Target, a YslB family protein from Bacillus: MKQSSVKDQLSQFEHLHTSGIAYELIREILIPDLLGQELPSILYWSGKNIARKYPLSTIEEIIQFFKDAGWGELSILEQKSSEIQFELSGDFITARNQSRKGVSYQLEAGFIAQQIEFIQQMLTEAFEEQKKRHNKVLFTARWDKKDPLI

Starting minibinder, 85 residues: SDEERAKKEAAEAEVRLKKNMKETLKRYVRDTRNSKKLSEEEKKAALKFTSDLSKIVKGMEPYLPALLLPVARTQSRPRKFRGEN

Predicted starting complex, target first:
């Protein structure tokens, strides 16, 4: 890895704005065209890799990252002993539901999984469920207390 | 074994991914060249973009095994819920 962290590299872009079309062209047209059948699995792994390069310490930081990255408004729906449920909404979520099929949120799921794994110190996986009628995406992060990382 | 299955799945995924990326880039080039709506300047820019993307994809090919094995290992583990308890 180069000397500068991903956080340092991304900080240079905090004041820049991009159009929704520019973002969507890369995220939902170019990348899916290139990756084809492997898209969901690569996105999930890539989300984990982003989290490893951009580690966060709290759920509130995860929520803020979603806003900063343009991924949408993330909130905690329910928190249980071995599971946290998140709900994602936003203009991209709504727009994708109106005009598209086959959208994958595995990037966000992998990011959440890895960040929760850091926070909980337990092996964590995350699952997406798209609530298209309500323009929401549910992410369920689950860990097993019997599988500590450290 | 699960590790042997993961290696086989990673190799199969590598073949599918390379084929899909190659076919997609060929289609981008063909569609750009055949466009009746793009100006010559727009075609030149789109072909330049596609050429640059092709170089990136080619540079990634040696690293695909290292990318795909962790992905296959994740998928080869049981999908069992790791429980609330």
């Amino acid at each position: 890895m180069k000397q500068s962290s991903v956080k340092d590299q991304l900080s240079q872009f905090e004041h820049l704005h991009t159009s929704g079309i520019a973002y969507e062209l890369i995220r939902e047209i170019l990348i899916p065209d290139l990756l084809g059948q492997e898209l969901p699995s690569i996105l999930y792994w890539s989300g984990k890799n982003i989290a490893r390069k951009y580690p966060l310490s709290t759920i509130e930081e995860i929520i803020q990252f979603f806003k900063d990255a343009g991924w949408g408004e993330l909130s905690i729906l329910e928190q249980k002993s071995s599971e946290i449920q998140f709900e994602l909404s936003g203009d991209f979520i709504t727009a994708r539901n109106q005009s598209r099929k086959g959208v994958s949120y595995q990037l966000e799921a992998g990011f959440i999984a890895q960040q929760i794994e850091f926070i909980q110190q337990m092996l964590t996986e995350a699952f997406e469920e798209q609530k298209k009628r309500h323009n929401k995406v549910l992410f369920t992060a689950r860990w097993d207390k019997k599988d500590p990382l450290i | 074994s699960d590790e042997e299955r993961a290696k086989k799945e990673a190799a199969e995924a590598e073949v599918r991914l390379k084929k899909n990326m190659k076919e997609t880039l060929k289609r981008y080039v063909r569609d750009t060249r055949n466009s009746k709506k793009l100006s010559e300047e727009e075609k030149k820019a789109a072909l330049k973009f596609t050429s640059d993307l092709s170089k990136i994809v080619k540079g990634m090919e040696p690293y695909l095994p290292a990318l795909l094995l962790p992905v296959a290992r994740t998928q080869s583990r049981p999908r069992k819920f790791r429980g609330e308890n």

The target site combines a helical face, including Asp33, Glu38, Tyr44 and Trp45, with strands around Glu125 and Phe127 and nearby loops. All structures are predicted, and every binding outcome is computed from them rather than measured. Edits always name binder residues. The reference is the best design so far, initially the starting binder, which has no reliable docked position.

## Variant 1: position 16

p.Arg16Asn shortens and neutralizes a first-helix side chain whose partners are still undefined. The edit appears detrimental to predicted binding. Neither design docks convincingly, so contacts offer no explanation.

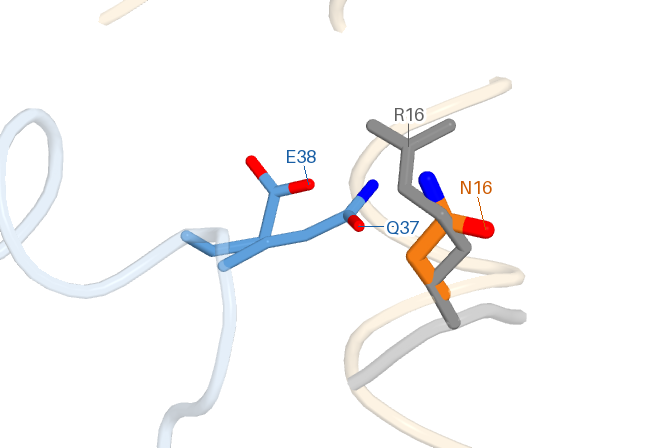
p.Arg16Asn with target Gln37 and Glu38, showing the old side chain in gray, the new one in orange and target residues in blue. Dashes in these pictures mark polar contacts in a single prediction; the discussion ignores those that don't recur across predictions.

## Variant 2: position 24

The binder is changed by p.Thr24Tyr, which puts an aromatic ring in place of a small first-helix residue with no assignable contacts. What follows for predicted binding is impairment. Placement remains uncertain, as does the cause.

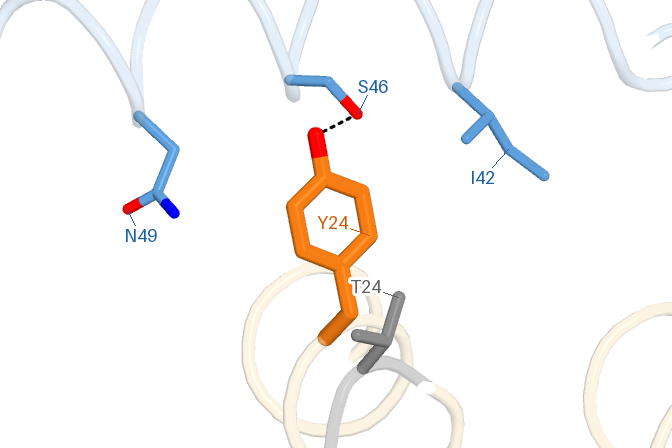
p.Thr24Tyr with target Ile42, Ser46 and Asn49, the old binder superimposed on the new pose.

## Variant 3: position 20

p.Asn20Asp adds negative charge to the first helix, again at a residue without established partners. In the model, this variant engages the target less strongly than the reference does. An acid may be unwelcome near the site's carboxylates, but no dependable structure supports that inference.

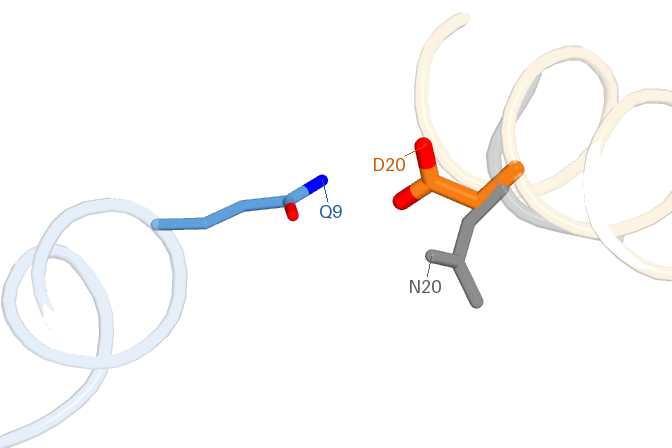
p.Asn20Asp with target Gln9, the old binder superimposed on the new pose.

## Variant 4: position 75

p.Gln75Met replaces a second-helix amide, whose contacts are unresolved, with a flexible thioether. The edit may render the binder far more potent at binding, by prediction, and this variant becomes the reference.

The complex now has a well-defined arrangement, with Met75 lying against target Ser41 and Tyr44. Methionine can probably cover the tyrosine ring without the cost of burying a polar amide, helping to seat the helix.

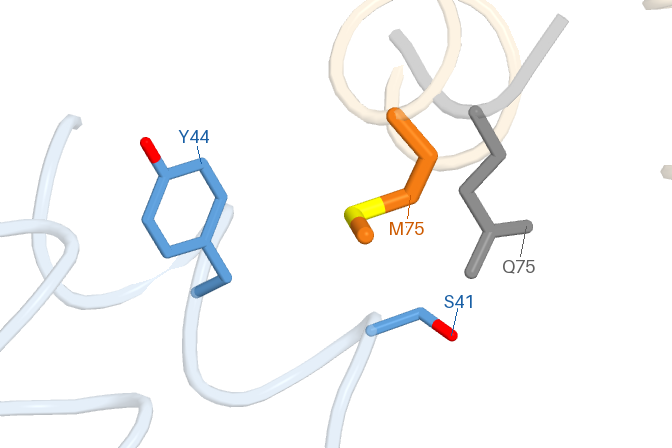
p.Gln75Met with target Ser41 and Tyr44.

## Variant 5: position 27

p.Arg27Gln removes a first-helix charge that forms a salt bridge with target Asp33. Computed outcome: a binder likely far looser than the reference. The docking becomes unreliable. Glutamine can donate hydrogen bonds but cannot balance the aspartate's charge, which suggests that the ion pair helps anchor this helix.

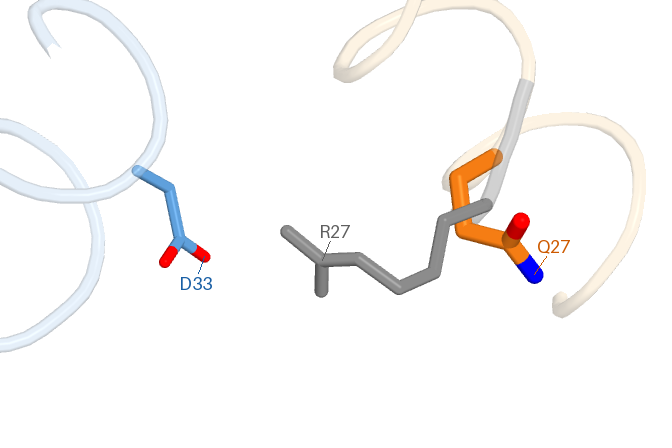
p.Arg27Gln with target Asp33.

## Variant 6: position 74

p.Thr74Ile swaps a hydroxyl for more hydrocarbon where the second helix rests on target Tyr44, Trp45 and Lys48. The edit appears detrimental to modelled binding.

Ile74 keeps those partners, but binder Met75 loses target Tyr44 and binder Pro78 loses target Glu125. Binder Arg77 also moves away from the like-charged target Arg52, evidently without making up the loss. The extra bulk may nudge the helix out of place.

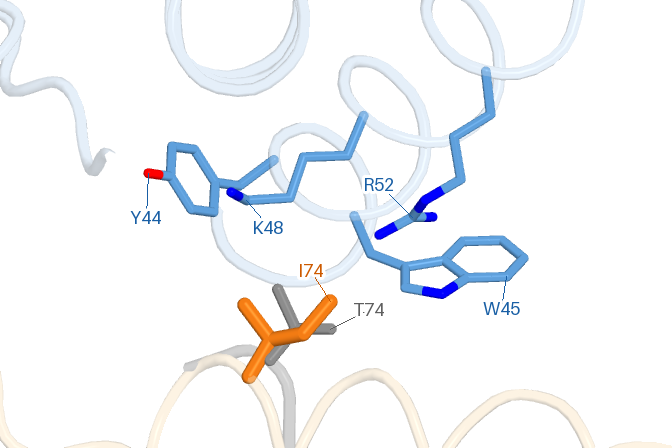
p.Thr74Ile with target Tyr44, Trp45, Lys48 and Arg52.

## Variant 7: position 16

In the reference, binder Arg16 leans on target Gln37 and forms a salt bridge with target Glu38. p.Arg16Met keeps a long side chain but drops the charge. A large impairment of predicted binding follows, and the binder no longer settles in a credible position. Length alone apparently cannot replace the charge pairing.

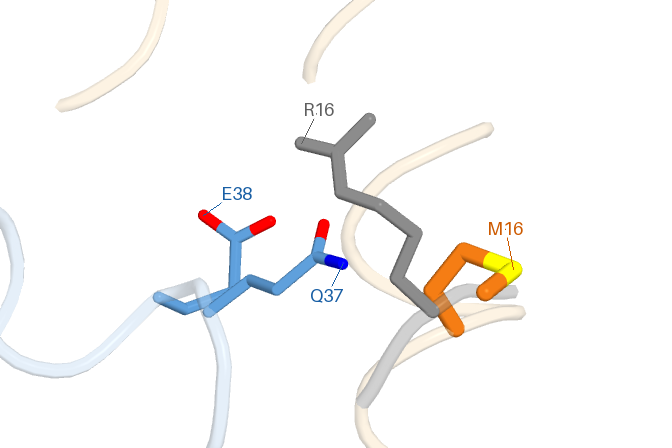
p.Arg16Met with target Gln37 and Glu38.

## Variant 8: position 28

p.Tyr28Ile replaces a first-helix tyrosine that both contacts target Asp33 and hydrogen-bonds to it. This variant is predicted to engage the target far less strongly than the reference does, and its placement is uncertain. Isoleucine lacks both the ring's reach and its hydroxyl, and either loss could matter.

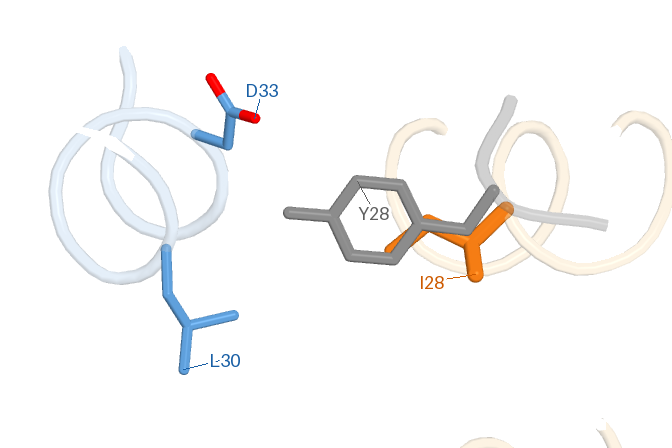
p.Tyr28Ile with target Leu30 and Asp33.

## Variant 9: position 13

p.Ala13Tyr enlarges a first-helix residue whose methyl group sits against target Glu38. The calculation suggests that this may render the binder far less potent at binding. No trustworthy complex emerges. The ring plausibly crowds the same glutamate that binder Arg16 pairs with.

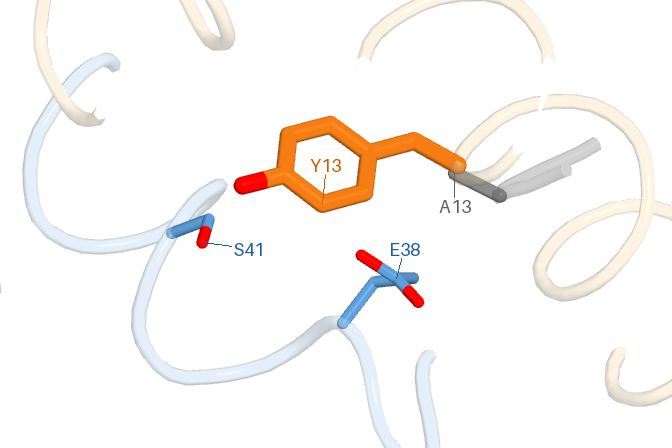
p.Ala13Tyr with target Glu38 and Ser41.

## Variant 10: position 16

p.Arg16Leu puts a branched, helix-friendly hydrocarbon in place of the arginine that meets target Gln37 and Glu38. Computed outcome: a binder likely much looser than the reference, with no settled orientation. Asparagine, methionine and leucine all lack positive charge and all fare worse, consistent with a need to complement Glu38.

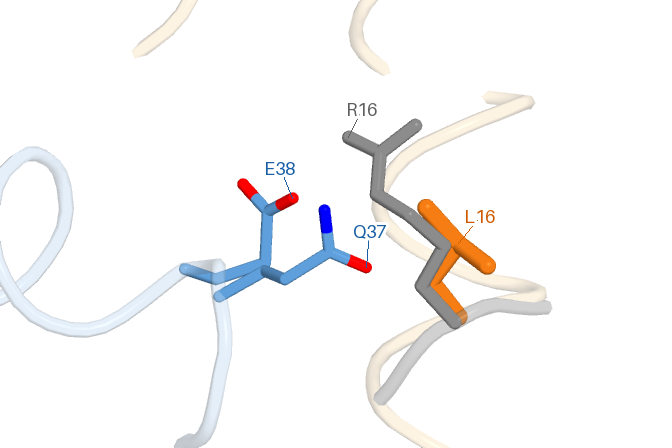
p.Arg16Leu with target Gln37 and Glu38.

## Variant 11: position 67

p.Leu67Met unbranches a second-helix side chain that rests on target Trp45. The edit appears strongly detrimental to predicted binding, and the docked arrangement becomes doubtful. Both residues are nonpolar, so leucine's compact shape may be what suits this spot, though the contacts do not explain so large an effect.

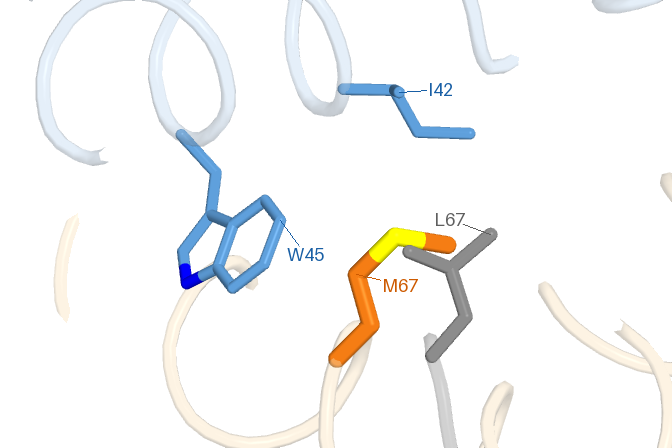
p.Leu67Met with target Ile42 and Trp45.

## Variant 12: position 70

The binder is changed by p.Pro70Gln, at a second-helix proline that touches target Trp45. What follows for predicted binding is enhancement, and the edit joins Met75 in the reference.

Gln70 touches the same tryptophan, so no new partner accounts for the gain. Glutamine restores the backbone NH that proline lacks, which may steady the helix while preserving the contact.

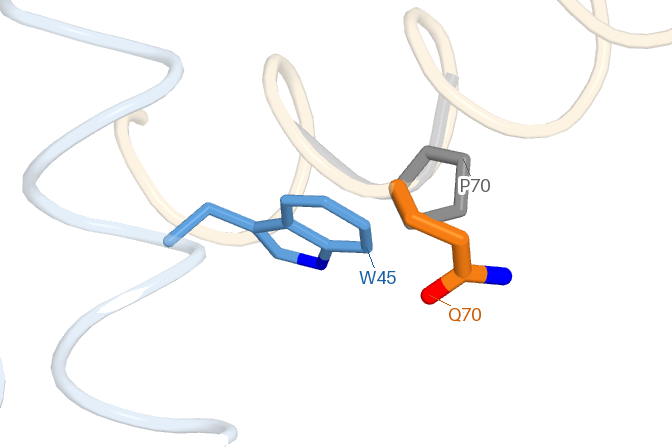
p.Pro70Gln with target Trp45.

## Variant 13: position 13

p.Ala13Trp places the largest side chain where alanine abuts target Glu38. In the model, this variant engages the target far less strongly than the reference does and cannot be positioned with confidence. Together with the tyrosine result, this suggests too little room here for an aromatic ring.

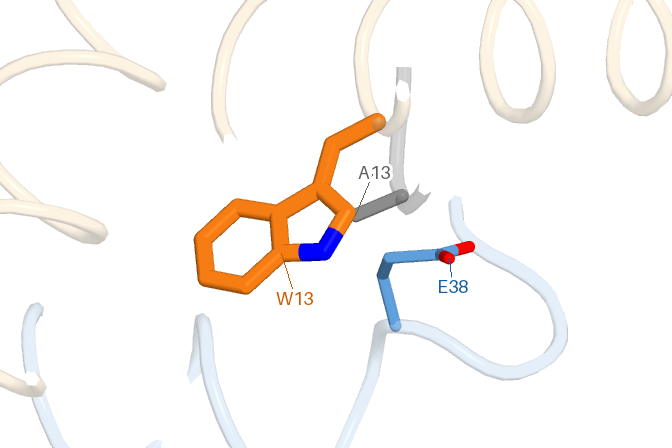
p.Ala13Trp with target Glu38.

## Variant 14: position 67

p.Leu67Tyr offers target Trp45 an aromatic neighbour in place of the leucine lying against it. The edit may render the binder less potent at binding than the reference, according to the prediction.

Tyr67 retains Trp45 and adds a hydrogen bond to target Ser46, while binder Arg77 gains contact with target Leu123. These additions do not explain the decline. As with methionine, a longer side chain may simply fit less well than leucine.

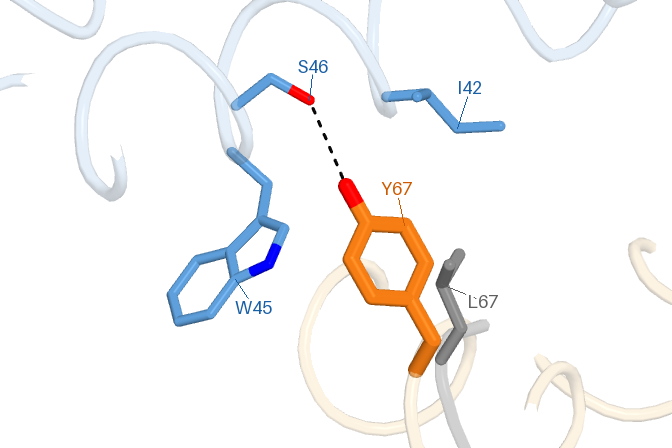
p.Leu67Tyr with target Ile42, Trp45 and Ser46.

## Variant 15: position 70

p.Gln70Trp replaces the glutamine beside target Trp45 with an indole. Computed outcome: a binder likely far looser than the reference, with no dependable placement. Tryptophan also supplies a backbone NH, so the likelier problem is bulk, at a position that accommodates the smaller proline and glutamine.

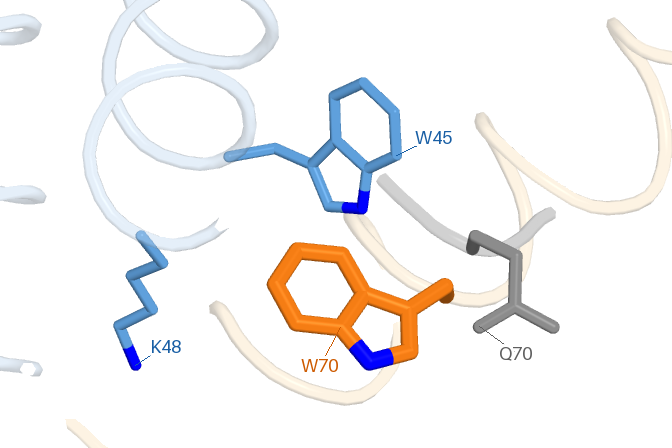
p.Gln70Trp with target Trp45 and Lys48.

## Variant 16: position 78

p.Pro78Arg puts a long cationic side chain in place of a second-helix proline that touches target Glu125. The edit appears beneficial to predicted binding and is carried forward.

Arg78 lies along target Tyr44, Glu125 and Phe127, and hydrogen-bonds to target Gln106 and the backbone of Ala126. Binder Arg77 shifts too: it gains a hydrogen bond to the backbone of target Thr124, stops packing against Glu125 and leaves the vicinity of target Arg52. Arginine's reach probably lets it link the target's helices and strands, and removing proline may also help the backbone.

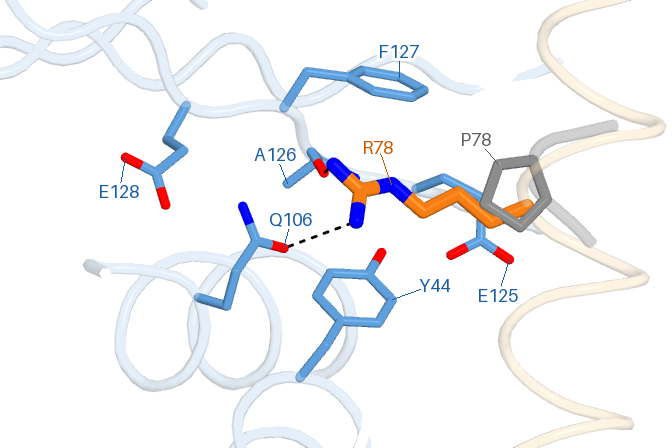
p.Pro78Arg with target Tyr44, Gln106, Glu125, Ala126, Phe127 and Glu128.

## The resulting design

The best design is p.Pro70Gln/p.Gln75Met/p.Pro78Arg. It has a confidently modelled interface and is predicted to bind far better than the start.

Final sequence: SDEERAKKEAAEAEVRLKKNMKETLKRYVRDTRNSKKLSEEEKKAALKFTSDLSKIVKGMEPYLPALLLQVARTMSRRRKFRGEN

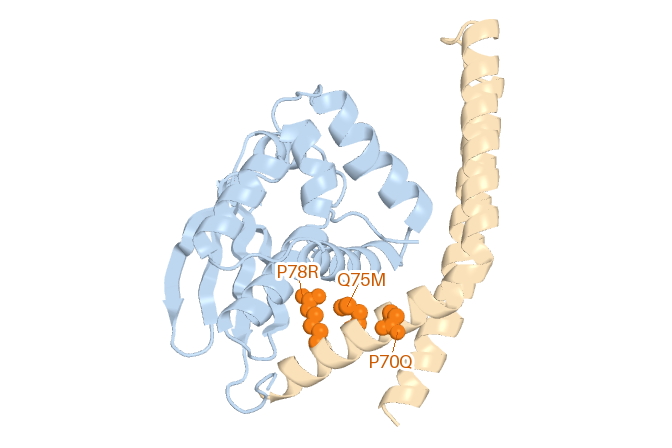
The whole final complex, with the target in pale blue, the binder in pale orange and the side chains that differ from the start as orange spheres.

## What the target favors

On the binder's first helix, the predictions favor partners for the target's acids: Arg16 for Glu38, and Arg27 and Tyr28 for Asp33. Position 13 does better as alanine than as a large aromatic. Binder Asn20 and Thr24 hydrogen-bond to the target backbone around Asp33 and Leu34 in the final model, though their replacements were tested only before the docking was defined.

On the second helix, the predictions favor well-fitted packing around target Tyr44 and Trp45, through Leu67, Gln70, Thr74 and especially the flexible, nonpolar Met75. Beyond these, they favor a long hydrogen-bond donor, Arg78, reaching toward the target's strands.

Other modelled contacts remain untested by edits. Binder Leu17, Met21 and Leu53 cover target Leu34 and Leu35, binder Leu68 and Val71 meet target Ile42, and binder Phe81 lies against target Phe127 and Trp143. Binder Arg77 forms salt bridges with target Glu117 and Glu125 but sits near target Lys48, and binder Glu84 is close to the like-charged target Asp144 and Asp147.

The predictions argue against neutralizing binder positions 16 or 27, placing large rings at 13 or 70, lengthening Leu67, or enlarging Thr74. Proline at 70 or 78 also fares worse than the glutamine and arginine that replace it.